Q: The target is a UspA domain-containing protein from Actinomycetes, with this sequence: MFTRILVAVDASSRAGRILTEVEDLARATGAAVHVLHAGESEIIYDQMVELEDGATAAATVDQAVARLRAAGLTADGEVVEVLHENVPYAVLERARALRADLVVLGPRHHGRIGALLGGSVTHEVSLHAPVSLLLVV

The starting design is a 68-residue minibinder: SPRINILIIEGGYLSAKAIDKIFEKMEEVSAKGKKVVDATIDDDGELDFEVEDAEEDEKYNILTVKVQ

In silico complex, binder last:
């Protein structure tokens, strides 16, 4: 039984499929939904440079939240600005901070989570609370 | 540290009820040092699980379910 779901979305056409799974789960469990979009950045000459337009990032979250609310769910969302390589950690750390008990990810995050699981887990993404991951590929 | 349960859905959707039961089973057997290695739907529409011993140092319980 889930009480708080964090779903990581992007601007891709696959966001709809991920949100369908989340809607079904949240409706069945009564869970509140938190939409996260990682706005990716790079360090170039000591400056953090956004790789994605900020208006696009905000629209991605707003559209997902609006869809979830139109489905009758309790939903909110945020954009977090992170370096590209840190996206998996930012997602998991945000889930911990929000006390999410489920994190839902799409295909764009699958390879990064795989790398995290396959060898770079030593950074101890400290999911001290029990959390489940659902990858929709 | 508690193990992280990871469910990967390939090729389609599982119902919310099935997903909830899979995670519940994964959590149940993880507490006993075991892991789910397969999940199938039997003729009655119930989930049937295959369970094995988990390695002591595994941090993740990973299950992939291919859905049509």
């Amino acid at each position: 039984m889930f009480t708080r779901i964090l779903v990581a979305v992007d601007a891709s056409s696959r966001a709809g499929r991920i949100l369908t799974e989340v809607e079904d789960l949240a409706r069945a469990t009564g869970a509140a939904v938190h939409v996260l979009h990682a706005g990716e950045s790079e360090i170039i000459y000591d400056q953090m440079v956004e790789l994605e337009d900020g208006a696009t990032a905000a629209a991605t979250v707003d559209q997902a939240v609006a869809r979830l609310r139109a489905a009758g769910l309790t939903a909110d969302g945020e954009v977090v600005e992170v370096l590209h390589e840190n996206v998996p950690y930012a997602v998991l750390e945000r889930a911990r901070a929000l006390r999410a008990d489920l994190v839902v990810l799409g295909p764009r995050h699958h390879g990064r989570i795989g790398a995290l699981l396959g060898g770079s887990v030593t950074h101890e993404v400290s999911l001290h609370a029990p959390v489940s991951l659902l990858l929709v590929v | 540290s508690p193990r992280i349960n990871i469910l990967i859905i390939e090729g389609g959707y599982l119902s919310a009820k099935a997903i909830d039961k899979i995670f519940e089973k994964m959590e149940e057997v993880s507490a006993k040092g075991k892991k789910v290695v397969d999940a199938t739907i039997d003729d009655d529409g119930e989930l049937d699980f295959e369970v094995e011993d988990a390695e002591e140092d595994e941090k993740y319980n990973i299950l992939t379910v291919k859905v049509q």

A: Every structure and every effect on binding described here is a computer prediction, not a measurement.

Q: What does E27R do in the binder's first helix?

A: The mutant ranks higher than the starting design and becomes the template, the design on which further mutations are made. The glutamate has no lasting contact with the target, whereas arginine just reaches target M1, F2 and S132. These contacts are faint, so the longer reach may help, but so may the reversed charge.

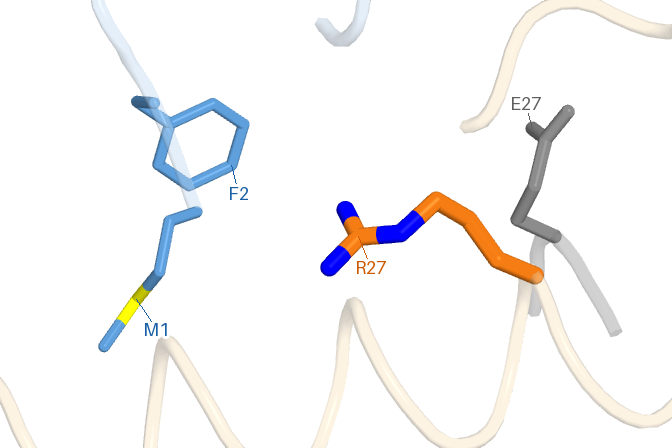
E27R beside target M1 and F2, with the old side chain in gray, the new one in orange and target residues in blue. In every panel, a dashed line is a polar contact in that particular model; the discussion ignores those that don't recur across predictions.

Q: And L14T, in the loop before that helix?

A: It is predicted to bind worse, so the template keeps L14. Both leucine and threonine hydrogen-bond through their backbone to target E21, which leaves the drop unexplained by the contacts.

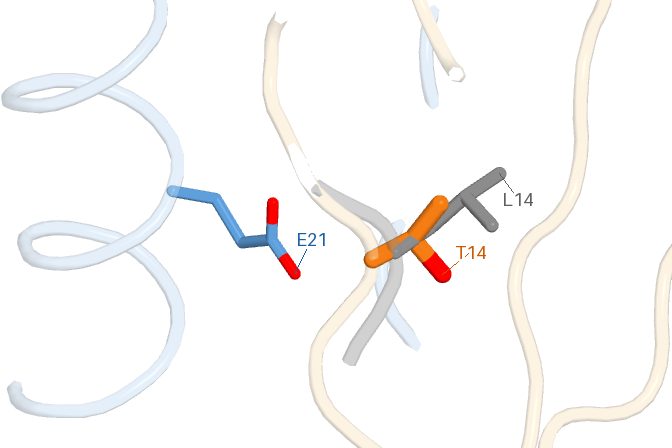
L14T next to target E21.

Q: How does Y60N, on the fourth strand, fare?

A: By the model it is more likely to bind, and Y60N joins E27R in the template. Tyrosine rests against target L117 and hydrogen-bonds to its backbone, while the smaller asparagine only grazes that residue. Reduced contact does not by itself account for a gain.

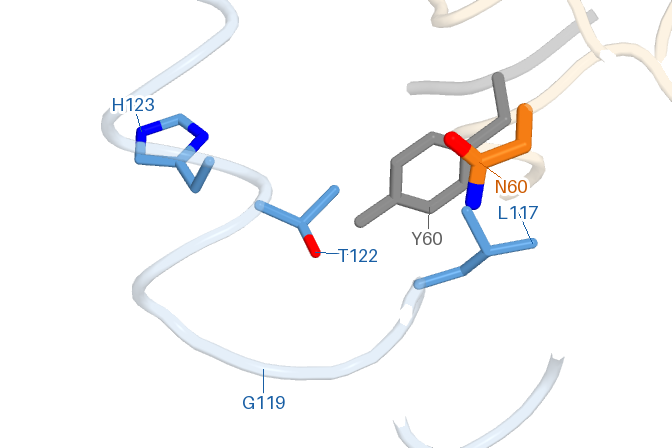
Y60N with target L117, G119, T122 and H123.

Q: What about I4R, on the first strand?

A: That mutant ranks far lower and is dropped. Isoleucine sits against target T122; arginine lies instead against target L117, V131 and L133. Those neighbors are all hydrophobic, so the likely cost is a charge partly withdrawn from water with nothing to pair with.

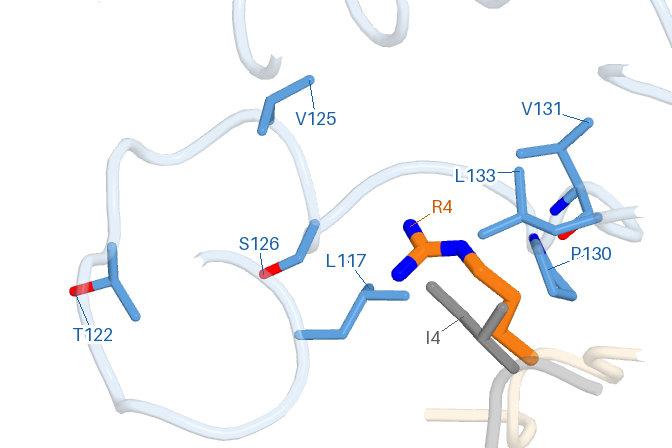
I4R among target L117, T122, V125, S126, P130, V131 and L133.

Q: What happens with Y13R, in the loop after that strand?

A: Predicted binding is about the same, and the template stands. Tyrosine leans on target E21 and D24 and hydrogen-bonds to D24. Arginine stays against E21 and forms salt bridges with both acids, but binder L14 loses its backbone hydrogen bond to E21. The charge pairing may simply offset what is given up.

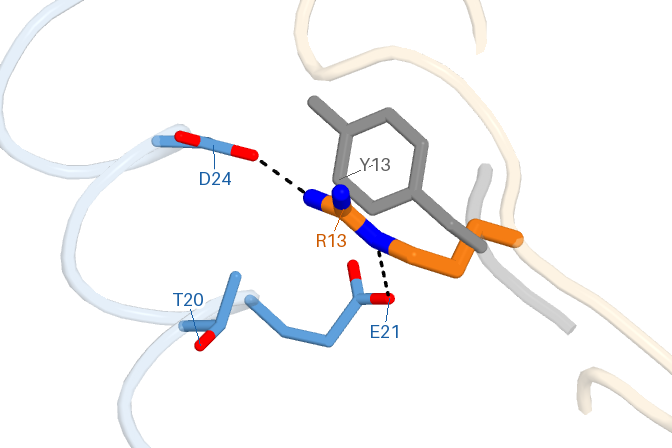
Y13R near target T20, E21 and D24.

Q: And arginine one position along, L14R?

A: The model finds it far less likely to bind, so leucine stays. In the template, the L14 backbone hydrogen-bonds to target E21. The mutant cannot be placed reliably on the target, so there are no new contacts from which to read a cause.

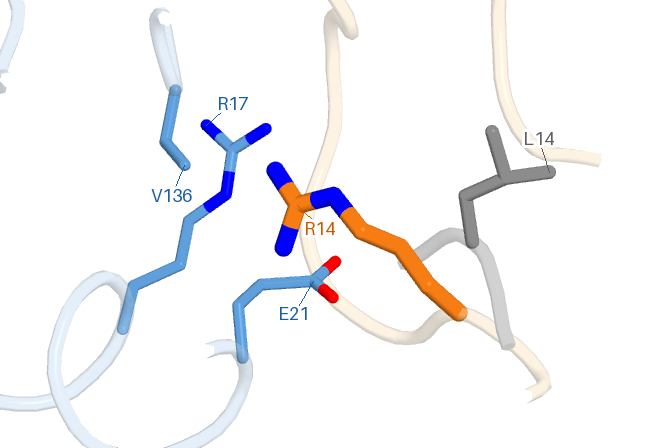
L14R laid onto the template's pose, with target R17, E21 and V136.

Q: Back in the first helix, what comes of D20L?

A: It ranks far higher, and the template now carries D20L+E27R+Y60N. Aspartate only brushes target M1 and F2, while leucine nestles against target M1, F2, L25 and T29. Binder F23, E24 and R27 also settle against M1. A nonpolar side chain probably suits this largely hydrophobic patch much better than a carboxylate, and seems to help seat the neighboring turns of the helix.

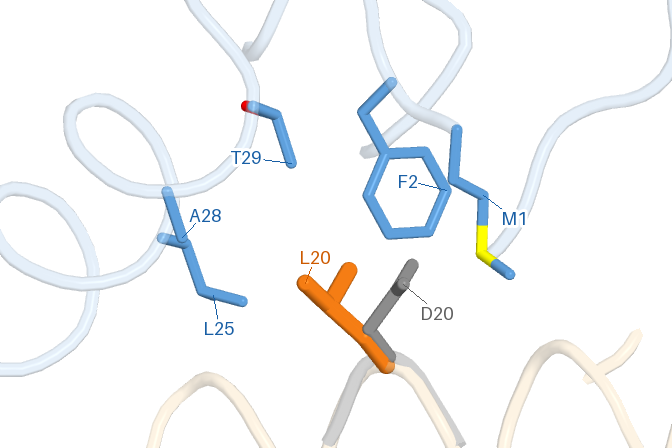
D20L with target M1, F2, L25, A28 and T29.

Q: How does Y13R do on this template?

A: Again the ranking hardly moves, and Y13 is retained. Here tyrosine contacts target T20 as well as E21 and D24, and still hydrogen-bonds to D24. Arginine lies against E21 and makes salt bridges to E21 and D24. Such pairs often add little at a surface, where water competes for the charges, and that may apply here.

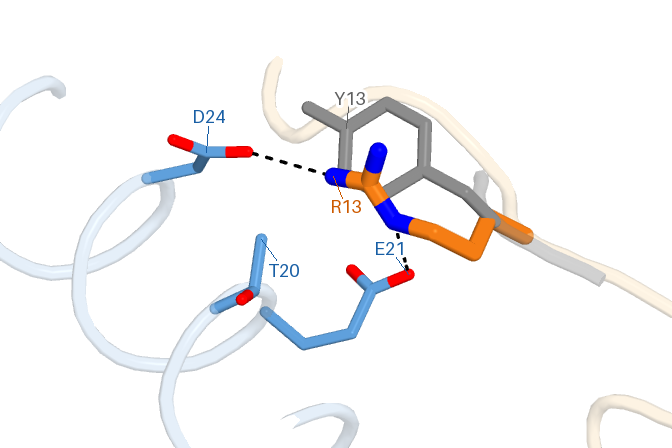
Y13R alongside target T20, E21 and D24.

Q: What does L20A do?

A: Binding is predicted to be worse, so L20 remains. In place of leucine's contacts with target M1, F2, L25 and T29, alanine manages only a light touch on M1, and binder F23 and E24 come away from M1 too. This suggests that D20L does more than remove a charge: the side chain also needs the bulk to fill the patch.

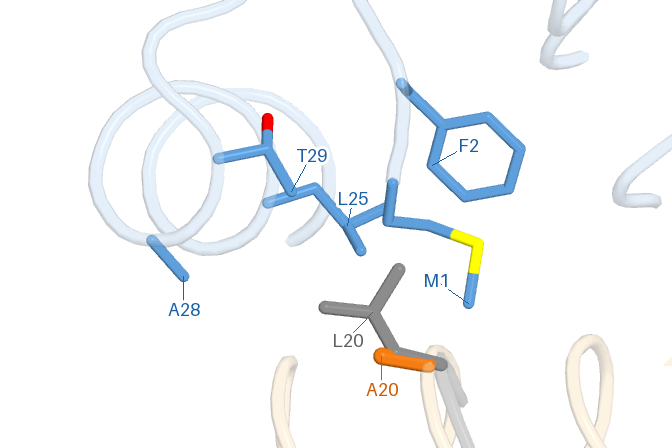
L20A with target M1, F2, L25, A28 and T29.

Q: And F23Y, a turn further along the helix?

A: It ranks about level with the template and is not adopted. Either ring lies against target M1, F2, L102 and S132. Tyrosine adds a hydrogen bond to the backbone of target L133, while elsewhere binder I4 loses contact with target T122. The shared aromatic ring appears to do the work, with no net benefit from the hydroxyl.

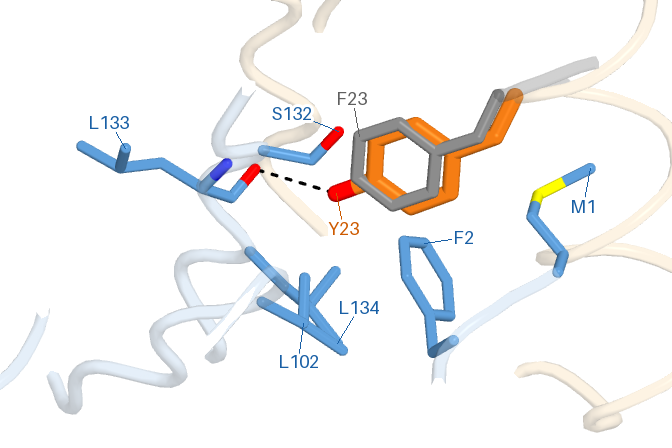
F23Y among target M1, F2, L102, S132, L133 and L134.

Q: What about its neighbor, with E24F?

A: The mutant is about as likely to bind, by the model, so the template is unchanged. Glutamate and phenylalanine both rest against target M1. The ring finds no further partner, which may be why trading an acid for a hydrophobic residue does less here than at position 20.

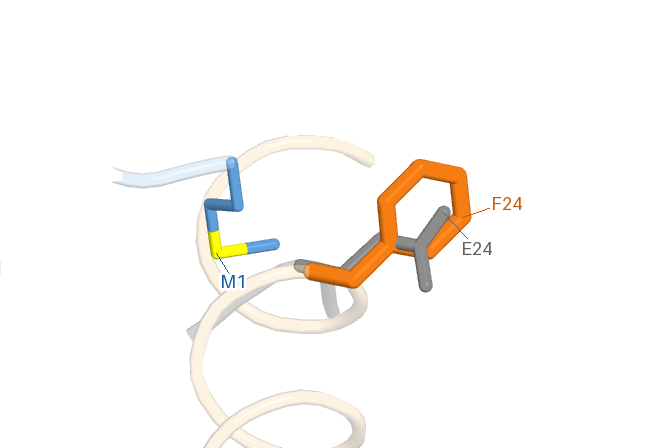
E24F beside target M1.

Q: And E24D at the same position?

A: Predicted binding is essentially unchanged, and E24 stays. The shorter aspartate scarcely reaches target M1, and binder F23 loses its contact with M1 as well. Together with E24F, this suggests that close packing from position 24 is dispensable.

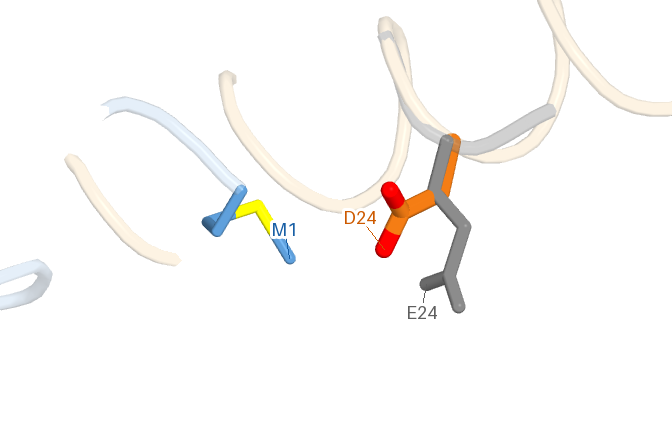
E24D beside target M1.

Q: How does S1Y, at the binder's N-terminus, turn out?

A: It ranks lower and is set aside. Serine skims target L127, whereas tyrosine lies against target H123, and binder I4 loses its contact with target S126. The bulky ring may gain its own contact by shifting the start of the first strand.

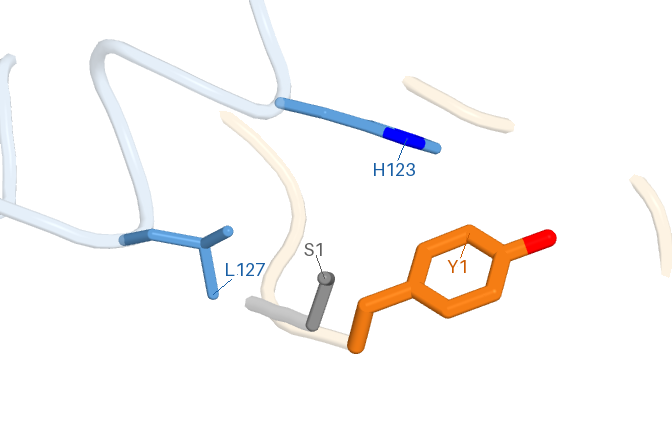
S1Y near target H123 and L127.

Q: Returning to the loop before the helix, what does L14N do?

A: This mutant is predicted to bind worse, and the template keeps leucine. The backbone hydrogen bond to target E21 fades to a slight touch. Binder G12 also loses its backbone hydrogen bond to target R17, and binder I4 leaves target S126, although binder I19 gains contact with target L134. Since threonine, arginine and asparagine all rank below it, leucine may help hold the loop in shape.

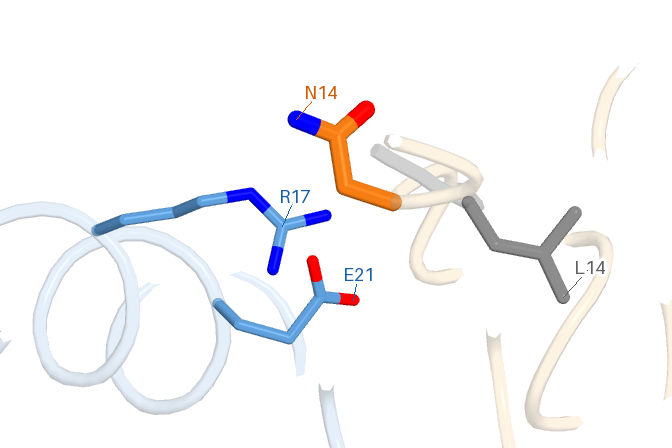
L14N with target R17 and E21.

Q: What is the effect of R27I, in the helix?

A: Binding becomes less likely, by the model, so R27 is kept. Arginine lies along target M1, while isoleucine makes only glancing contact with M1 and target S132. Elsewhere, binder E10, I19 and F23 gain contacts with target V137, L134 and L133, respectively. However, binder G11 loses its backbone pairing with target V137, and binder I4 and Y13 no longer press against target S126 and D24. With glutamate also ranking below arginine, the position seems to favor a long, positively charged side chain.

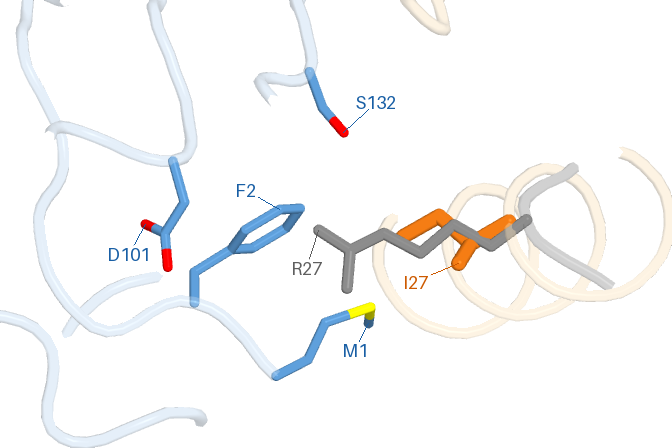
R27I with target M1, F2, D101 and S132.

Q: And I19V, earlier in the same helix?

A: It makes no real difference to the ranking, and I19 stays. Both side chains sit against target L25, so isoleucine's extra carbon appears unnecessary for that contact.

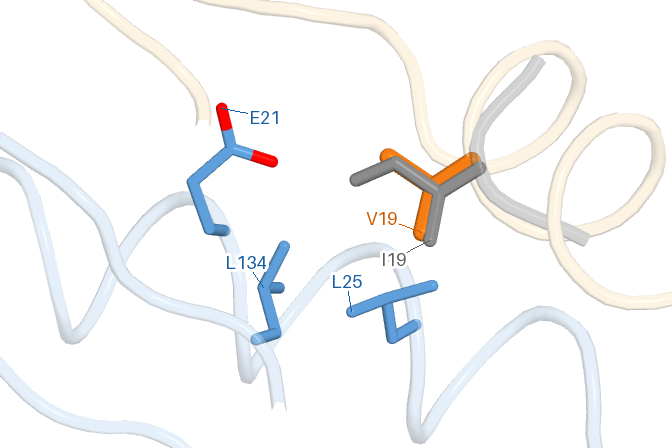
I19V near target E21, L25 and L134.

Q: What about L47F, on the third strand?

A: The mutant is expected to bind about as well as the template, which stays as it is. Neither leucine nor phenylalanine keeps up any contact with the target, consistent with a position outside the interface.

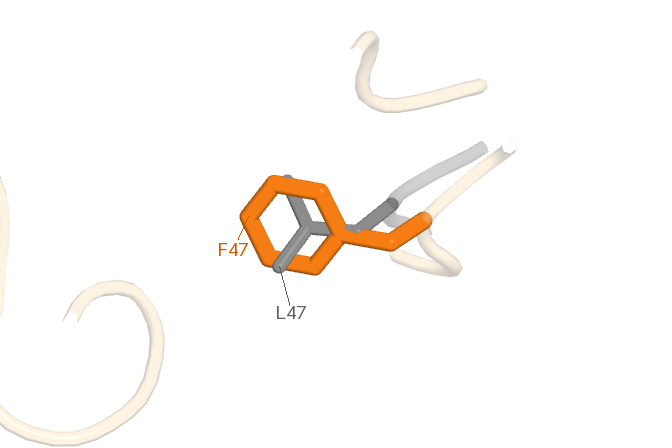
L47F, with no target residue close enough to be drawn.

Q: Which design comes out best overall?

A: The template carrying D20L+E27R+Y60N. It ranks far higher than the starting design, and its interface is predicted with confidence. Its sequence is: SPRINILIIEGGYLSAKAILKIFEKMREVSAKGKKVVDATIDDDGELDFEVEDAEEDEKNNILTVKVQ

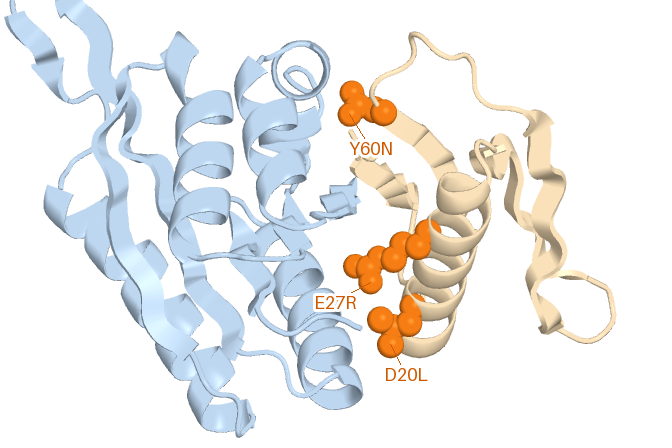
The whole final complex, with the target in pale blue, the binder in pale orange and the side chains of D20L, E27R and Y60N as orange spheres.

Q: So what does this target want from a binder?

A: The predictions favor a strand that pairs with the target's C-terminal strand. Binder N5, L7, I9 and the adjoining G11 make backbone hydrogen bonds along target L133, L135 and V137, while the hydrophobic side chains of binder I4, I6, L7, I8 and I9 cover the nearby surface. In the following loop, the G12 and L14 backbones bond to target R17 and E21. Leucine is the preferred residue of those tried at 14, and either tyrosine or arginine at 13 suits target E21 and D24.

On the helix, the clearest preference is for a sizable nonpolar side chain, leucine, at binder position 20, against target M1, F2, L25 and T29. Arginine is favored at 27, either aromatic ring tried serves at 23, isoleucine or valine serves at 19, and 24 is tolerant. At binder position 60, asparagine is favored over tyrosine; in the final model it lies against target L117 and hydrogen-bonds to its backbone.

The predictions argue against arginine at binder position 4, polar replacements for L14, aspartate or alanine at 20, glutamate or isoleucine at 27, and tyrosine at 1. They also suggest that an added salt bridge or hydrogen bond is no guarantee of a gain, whereas filling the hydrophobic patch by the target's N-terminus brings a large one.